Scientist: The target is a bacterial DUF6922 domain-containing protein.

Target sequence: MQLSNTAFWDVDMAKMDEDQHADFIIARVFQYGLMSDIKAVIKHYDAQTINQALKNYRGLNRQTVNFAKVLGYL

Starting binder: DEEDVEDVIDRIIDLLLTRGLAKYAEEVKELFKAIPKGPDDEENVADRLELLEIVVEHHKDNPEKVPKILSGFIEVLRDMQ

Co-folded model of the target and the binder:
């Protein structure tokens, strides 16, 4: 999975694990990522994983919550 | 590119017909035909239609979600005018 650094300004992306940090990756991409990052996340994770990540993440802004609802993940 | 948008639309229509959602396939097709084809608008439209295709396929095991997803995307496309 290839991601830009747009949503990850405060972390070392080389240390991110796609499985261990899935909730963080999904939430950051949905809130701050490029469209290409969003497409990459949706192609990589199943819908249940995305739903759980977004339900569990605290601090999603209202626009991101609405976006996720439009896409059917919330 | 004009060809990219039309190709994505055709793929979405085929996907919806395969899922038994023919009602929404015709509505989406008519809406997309009415969208202005300016260079900047066309590129943004193609990007959003590709996202719609990916998302509809991603919910293949939960087809009951598709009508609401389509309605949301149609609203987004109308807001681009």
């Amino acid at each position: 999975m290839q991601l830009s650094n747009t949503a990850f300004w405060d972390v070392d992306m080389a240390k991110m694990d796609e499985d261990q940090h899935a909730d963080f990756i999904i939430a950051r991409v949905f809130q701050y990522g490029l469209m290409s990052d969003i497409k990459a996340v949706i192609k990589h994770y199943d819908a249940q994983t995305i739903n759980q990540a977004l339900k569990n993440y605290r601090g999603l802004n209202r626009q991101t919550v609405n976006f996720a609802k439009v896409l059917g993940y919330l | 590119d004009e060809e990219d948008v039309e190709d994505v639309i055709d793929r979405i229509i085929d996907l919806l017909l395969t899922r038994g959602l023919a009602k929404y396939a015709e509505e989406v097709k008519e809406l997309f035909k009415a969208i202005p084809k300016g260079p900047d608008d066309e590129e943004n439209v193609a990007d959003r239609l590709e996202l719609l295709e990916i998302v509809v396929e991603h919910h293949k095991d939960n087809p009951e979600k598709v009508p609401k997803i389509l309605s949301g995307f149609i609203e987004v496309l109308r807001d681009m005018q």

Colleague: Every structure and outcome here is computed, with no binding measurements behind it.

Scientist: The first step is Asp47Ala + Leu51Thr, in the binder's third helix. Asp47 forms a salt bridge with the target's Lys39, and Leu51 rests against its Met35, Lys39, Phe67 and Leu71. What happens?

Colleague: Predicted binding is weaker. Both new residues only graze the target, and the binder's Lys65 and Phe73 lose contacts too. Removing a charge pair and shrinking a hydrophobic anchor probably outweigh the extra packing that its Val55 picks up.

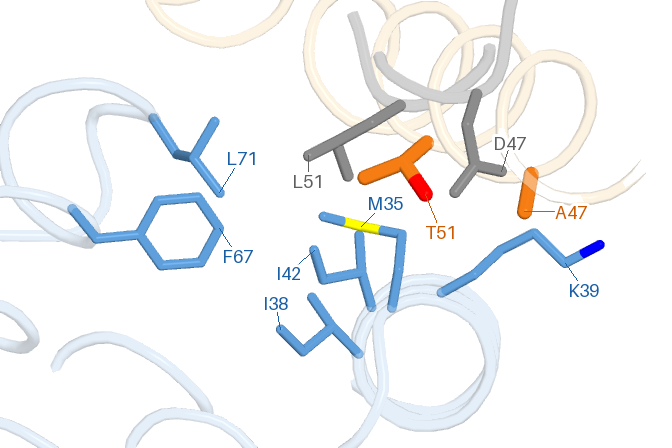
Leu51Thr + Asp47Ala near the target's Met35, Lys39 and Leu71, with old side chains gray, new ones orange and target residues blue. In every panel, a dashed line is a polar contact in that particular model; the description keeps to bonds found in a majority of the models.

Scientist: Back on the starting design, what about Arg48Leu + Val76Ile, in helices three and four? Neither old residue steadily touches the target.

Colleague: This is a better predicted binder and becomes the baseline. Leu48 stays clear of the target and Ile76 just brushes its Val70, which explains little. Added hydrophobic bulk might steady the binder's own helices.

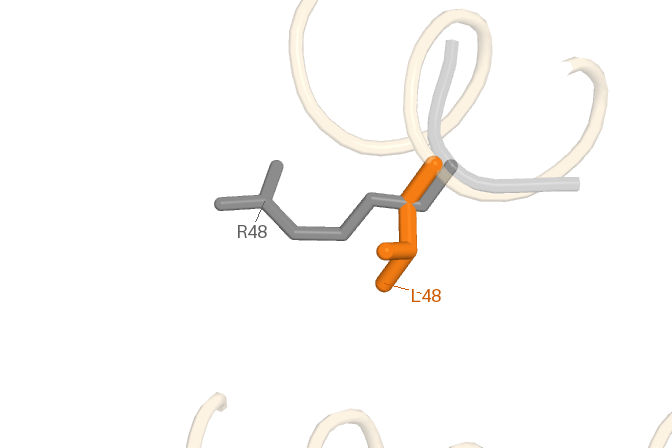
Arg48Leu, with no target residue in range.

Scientist: Next is Tyr24Lys + Val45Ala, in helices two and three, both without a lasting target contact.

Colleague: Computed binding goes down sharply. The replacements make no contact either, and the binder's Asp47 loses the baseline's packing against the target's Met35. That hardly explains the drop, so the binder's fold may be disturbed.

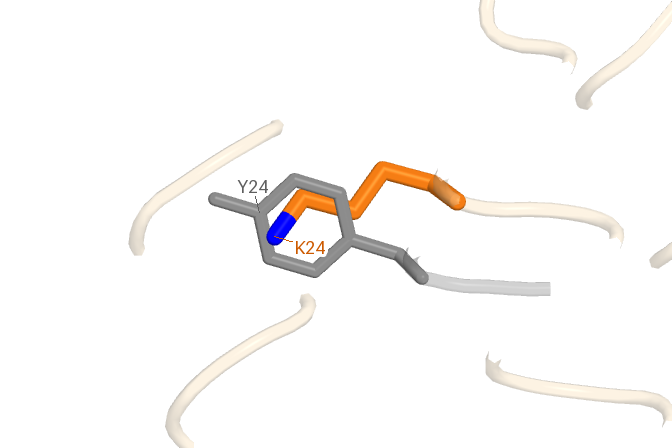
Tyr24Lys, with no target residue nearby.

Scientist: And Asp1Ser + Val5Asn + Glu42Ala + Ser71Asp? These lie at the binder's N-terminus and in helices one, three and four, none holding the target.

Colleague: The calculation favors them, and all four join the baseline. They remain outside the interface, so contacts offer no explanation, and no single change can take the credit.

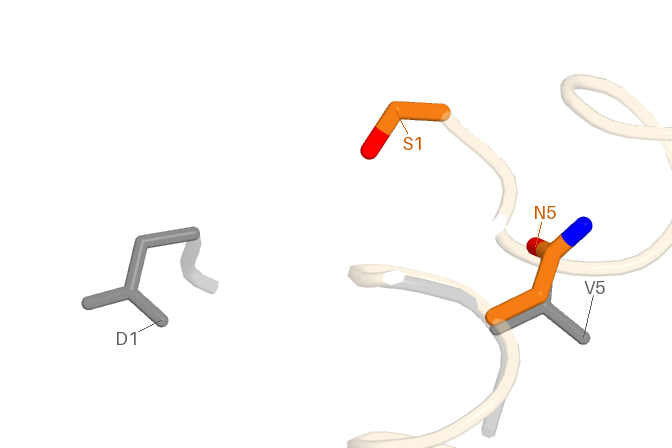
Asp1Ser + Val5Asn, with the old binder laid onto the new pose and no target residue in range.

Scientist: Now Asp47Asn + Glu50Ala + Leu51Trp + Phe73Leu. Both acids pair with the target's Lys39, Leu51 fills the patch around Met35 and Phe67, and the binder's Phe73, in helix four, lies against Val70 and Leu71.

Colleague: Predicted affinity is far lower, and the binder cannot be placed reliably, so new contacts are unknown. Lys39 is left without either acidic partner, and tryptophan may be too bulky for the leucine's site.

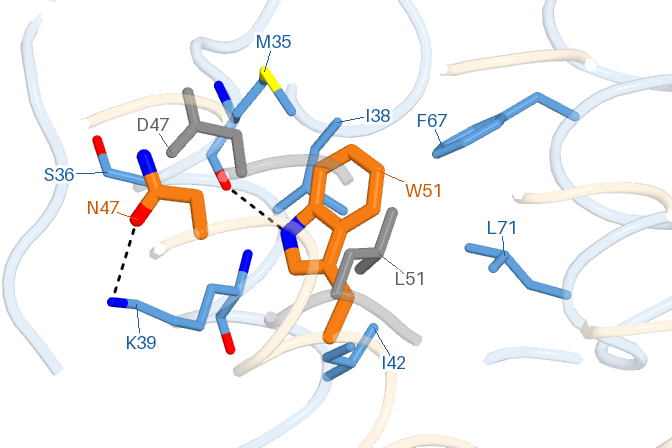
Leu51Trp + Asp47Asn near the target's Met35, Lys39, Phe67 and Leu71.

Scientist: What about Asp47Ser + Glu50Ile + Lys65Arg + Phe73Met? The acids bridge to the target's Lys39, the binder's Lys65 grazes Gly72, and its Phe73 covers Val70 and Leu71.

Colleague: It is a much poorer predicted binder. Ser47 hydrogen-bonds to Lys39 and Ile50 leans on it, but both salt bridges are gone. Arg65 still only grazes Gly72, while Met73 keeps Leu71 and loses Val70. Neutral contacts may be a poor substitute for charge pairing, though the missing aromatic ring could matter too.

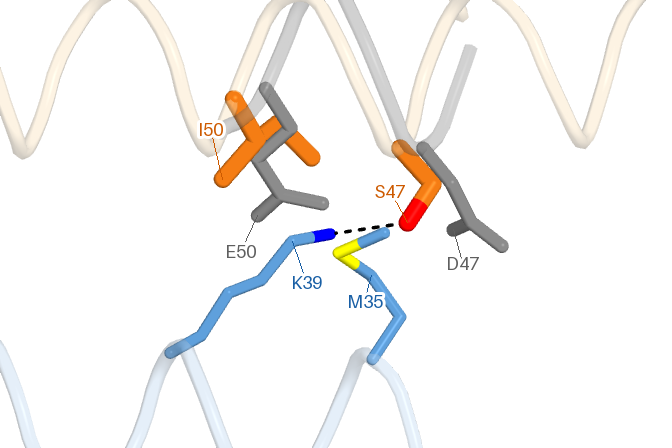
Asp47Ser + Glu50Ile beside the target's Met35 and Lys39.

Scientist: Then comes Asp47Tyr + His58Tyr + His59Val + Lys65Ser. Asp47 pairs with the target's Lys39 and Lys65 skims Gly72. The binder's His58 hydrogen-bonds to the target's Tyr73 and the backbone of Ile42 and Tyr45, and His59 to the backbone of Leu71.

Colleague: The calculation strongly disfavors this and finds no dependable pose. Histidine is compact and can both donate and accept hydrogen bonds. A longer tyrosine probably cannot match that geometry, and valine's side chain cannot hydrogen-bond at all.

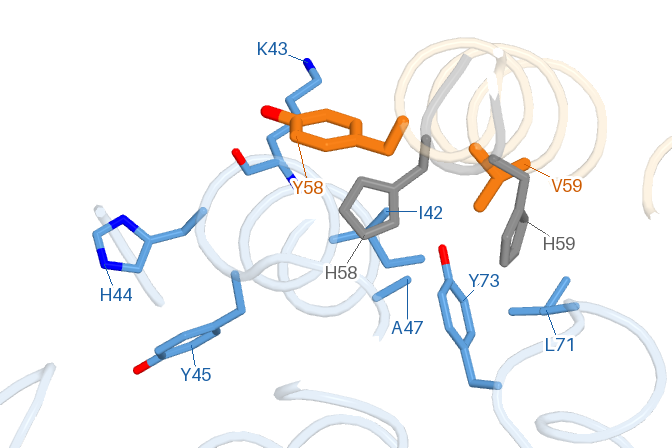
His58Tyr + His59Val laid onto the baseline pose, near the target's Ile42, Tyr45, Leu71 and Tyr73.

Scientist: How does Tyr24Lys + Lys37Ala + Leu52Met fare? They sit in helix two, the following loop and helix three, with no steady hold on the target.

Colleague: Computed binding goes down. The new residues stay off the interface, but the binder's Phe73 loses the target's Val70. The effect seems indirect, perhaps through altered packing within the binder.

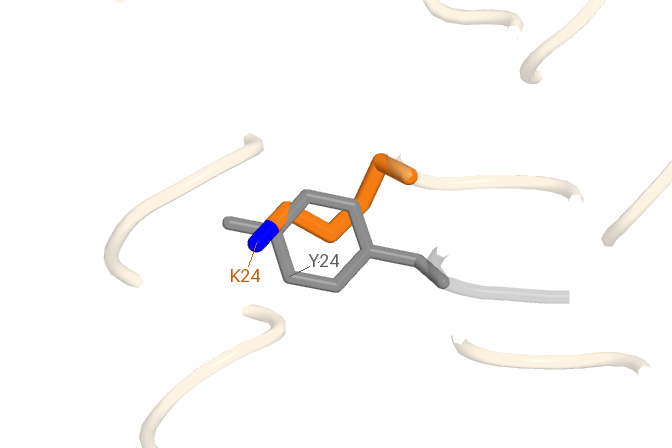
Tyr24Lys, with no target residue close enough to draw.

Scientist: Next, Ile54Ala + Ile69Val. Ile54, in helix three, lies on the target's Lys39, Ile42 and Lys43, and Ile69, in helix four, on Leu71 and Gly72.

Colleague: Predicted affinity is lower. Ala54 hardly reaches Lys39 and Ile42, Val69 retains only Leu71, and the binder's Phe73 slips off Val70. Its His58 gains a hydrogen bond to the backbone of the target's Ala47, which apparently does not repay the lost hydrophobic coverage.

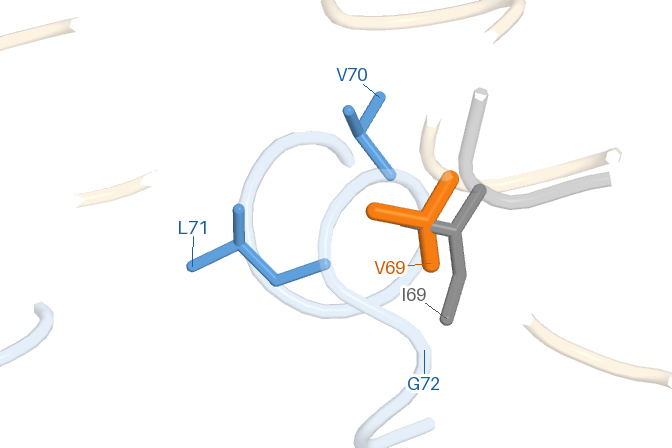
Ile69Val beside the target's Val70, Leu71 and Gly72.

Scientist: And Tyr24Lys + Val28Leu + Val55Ala + Glu57Gln, in helices two and three? Only Val55 has a steady target contact, with Leu71.

Colleague: Predicted binding is much weaker. Ala55 still meets Leu71, and the binder's Glu50 even gains a salt bridge to the target's Lys43, though Ile54 loses Lys39. These contacts don't explain so large a fall. Tyr24Lys has accompanied a decline every time, suggesting the tyrosine supports the fold, but it is never changed alone.

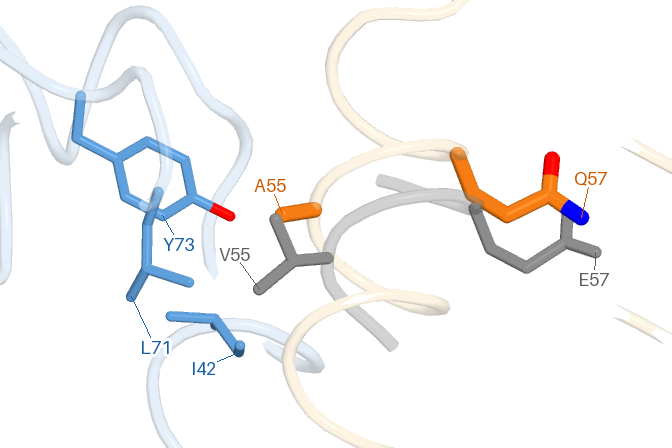
Val55Ala + Glu57Gln near the target's Ile42, Leu71 and Tyr73.

Scientist: Now Asp47Arg + His59Phe + Phe73Tyr + Ile76Val. Asp47 pairs with the target's Lys39, His59 bonds to the Leu71 backbone, Phe73 covers Val70 and Leu71, and Ile76 has no steady contact in this baseline.

Colleague: Computed binding drops steeply, with no trustworthy placement of the binder. Arginine would put a positive charge beside Lys39, and phenylalanine cannot supply the histidine's hydrogen bond. Either could contribute.

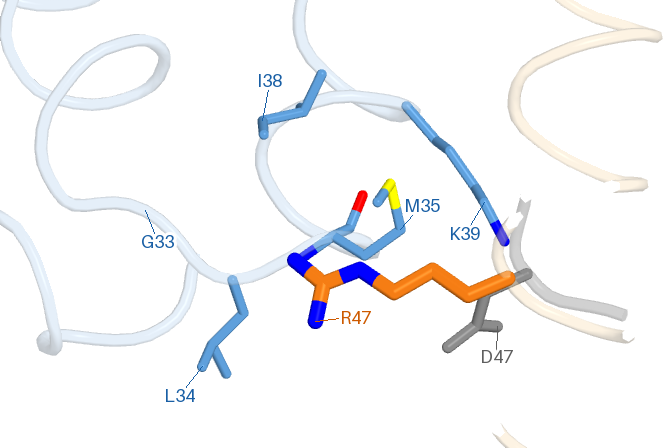
Asp47Arg laid onto the baseline pose, near the target's Met35 and Lys39.

Scientist: What of Ile69Ser + Phe73Met? Both old residues press on the target's Leu71 from helix four, with Ile69 also reaching Gly72 and Phe73 reaching Val70.

Colleague: The pair is heavily disfavored by the calculation. Neither replacement keeps a steady contact, and the binder shifts, bringing its Ala34 onto the target's Phe67 and its Pro67 onto Val70. A small polar residue and a flexible one probably fail to anchor this helix on the greasy surface.

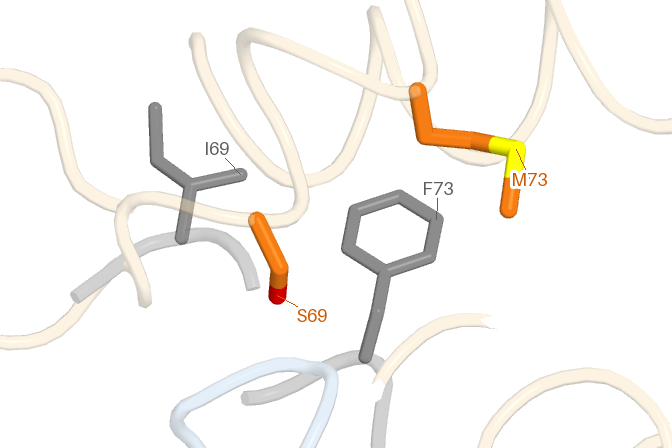
Ile69Ser + Phe73Met, with the old binder laid onto the new pose and no target residue in range.

Scientist: Then Glu50Arg + Val55Thr. Glu50 lies along the target's Lys39 and forms a salt bridge with it, while Val55 touches Leu71.

Colleague: That gives a poorer predicted binder. Arg50 makes only glancing contact with Lys39, Thr55 stays on Leu71, and the binder's Asp47 loses Met35. Likely costs are like charges facing each other and a hydroxyl in a hydrophobic spot.

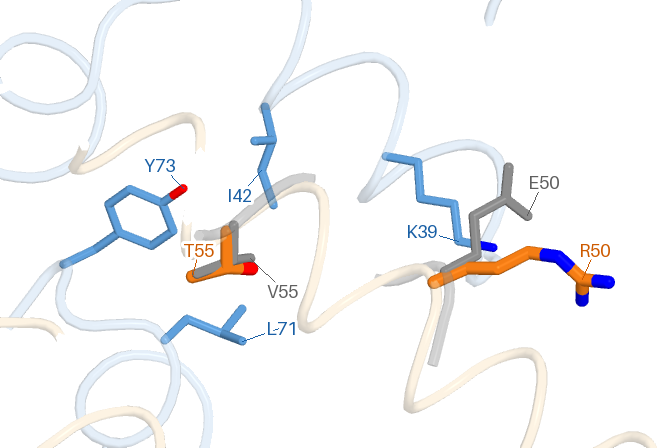
Val55Thr + Glu50Arg near the target's Lys39, Ile42 and Leu71.

Scientist: How about Leu16Val + Ile54Leu + Asp79Gly? Ile54 spans the target's Lys39, Ile42 and Lys43. The others, in helices one and four, have no lasting contact.

Colleague: Predicted affinity falls. Leu54 keeps the lysines but misses Ile42, and the binder's Leu51 loses Lys39. Isoleucine's branching may fit here better, although glycine could also loosen helix four.

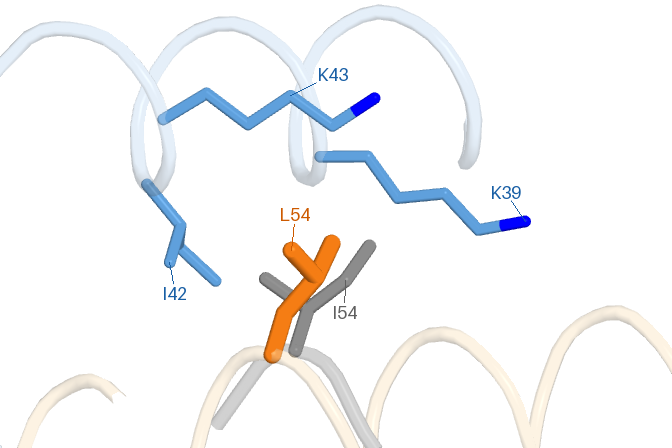
Ile54Leu against the target's Lys39, Ile42 and Lys43.

Scientist: Next is Leu51Trp + Ile54Pro + Val55Ala. Together the old residues form helix three's hydrophobic face, covering the target's Met35, Lys39, Ile42, Lys43, Phe67 and Leu71.

Colleague: Predicted binding is far weaker, and no convincing pose emerges. Proline tends to break a helix, tryptophan may crowd the site, and alanine offers less surface to bury.

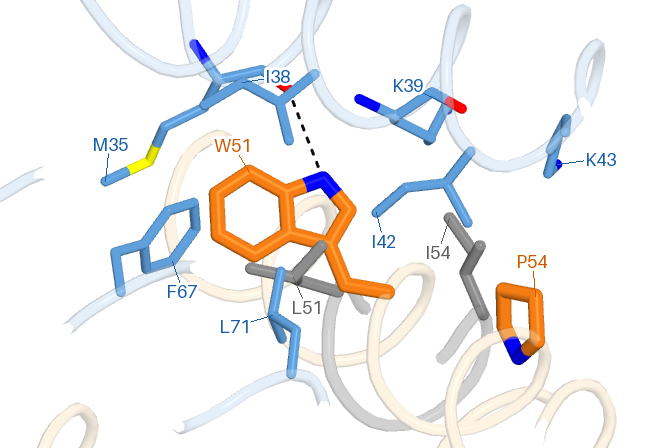
Leu51Trp + Ile54Pro near the target's Met35, Lys39, Ile42 and Leu71.

Scientist: And Glu50Phe + His58Phe + His59Met + Ile69Thr? Glu50 pairs with the target's Lys39, the histidines hydrogen-bond to its backbone and nestle against its Tyr73, and Ile69 meets Leu71 and Gly72.

Colleague: Computed binding goes down a long way, and the binder's position is uncertain. Nonpolar replacements would probably leave the target's charged and backbone groups without partners, while threonine weakens a hydrophobic contact.

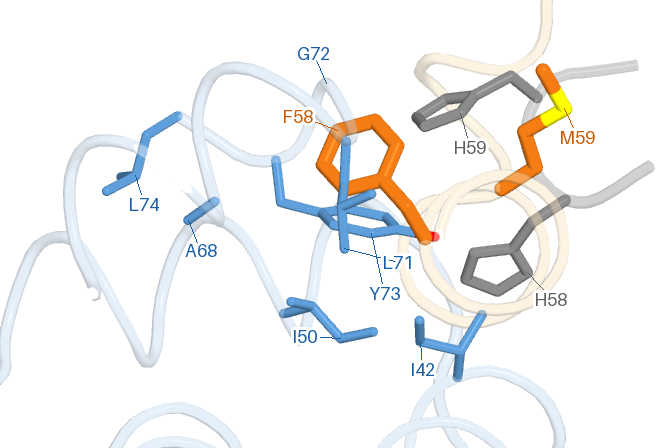
His58Phe + His59Met laid onto the baseline pose, near the target's Ile42, Leu71, Gly72 and Tyr73.

Scientist: Now Glu50Asp + Leu51Met + Ile76Gln. Glu50 bridges to the target's Lys39, Leu51 sits among Met35, Lys39, Phe67 and Leu71, and Ile76 has no firm contact.

Colleague: This is a far poorer predicted binder. Yet Asp50 keeps the salt bridge, Met51 trades Phe67 for Ile38, and Gln76 brushes Val70. Losing Phe67, or making position 76 polar, may hurt, but the contacts only partly explain the size of the loss.

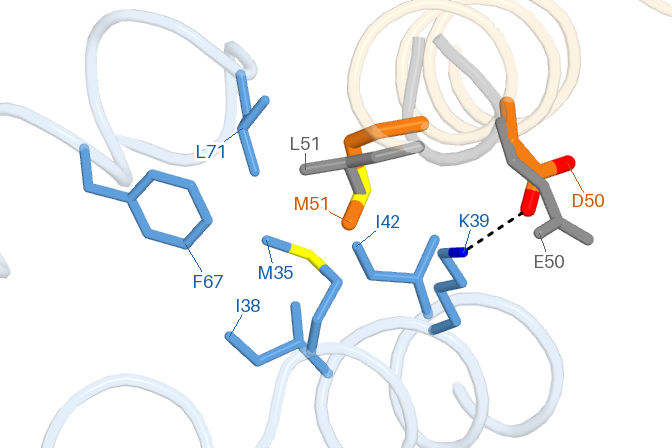
Leu51Met + Glu50Asp near the target's Met35, Ile38, Lys39 and Phe67.

Scientist: What about Ile12Val + Val45Ala + Glu57Asn, in helices one and three? None steadily touches the target.

Colleague: Predicted affinity is higher, and this becomes the baseline. The new residues stay off the interface, while the binder's Asp47 gives up Met35 and gains a backbone hydrogen bond with the target's Lys39. A subtle repositioning may be responsible. Val45Ala is evidently tolerable here, which adds suspicion to Tyr24Lys, its earlier companion.

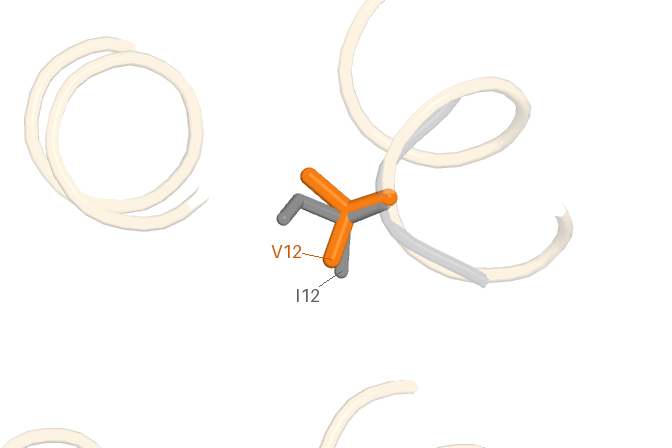
Ile12Val, with no target residue within range.

Scientist: Which design comes out best overall?

Colleague: That last baseline, a far better predicted binder than the start, with a confidently modelled interface. It carries Arg48Leu + Val76Ile, then Asp1Ser + Val5Asn + Glu42Ala + Ser71Asp, then Ile12Val + Val45Ala + Glu57Asn.

Its sequence is: SEEDNEDVIDRVIDLLLTRGLAKYAEEVKELFKAIPKGPDDAENAADLLELLEIVVNHHKDNPEKVPKILDGFIEILRDMQ

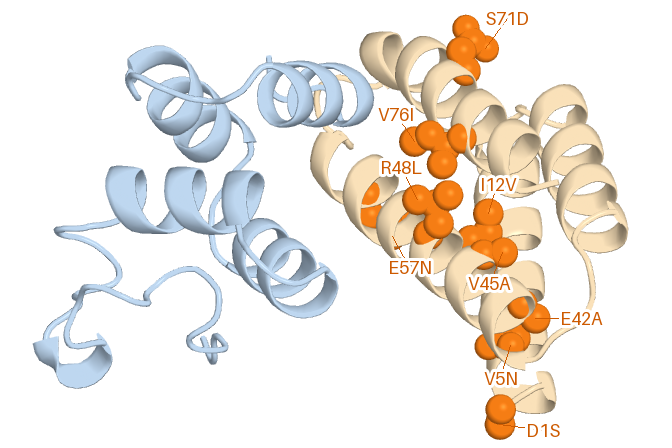
The final complex, with the target pale blue, the binder pale orange and side chains that differ from the start as orange spheres.

Scientist: So what does this target want from a binder?

Colleague: The predictions favor acids at binder positions 47 and 50, facing the target's Lys39. They favor fitted hydrophobic side chains: Leu51 against Met35 and Phe67, Ile54 against Ile42, and Val55, Ile69 and Phe73 around Leu71. Histidines at 58 and 59 hydrogen-bond to the target's backbone, and the retained Lys65 does so at Gly72, though less consistently.

They disfavor designs that remove or reverse those acids, replace the histidines, shrink or greatly enlarge the hydrophobic residues, put proline in helix three or carry Tyr24Lys. All the predicted gains come from positions outside the main contacts. Because changes always come in groups, each preference for an individual residue remains an inference.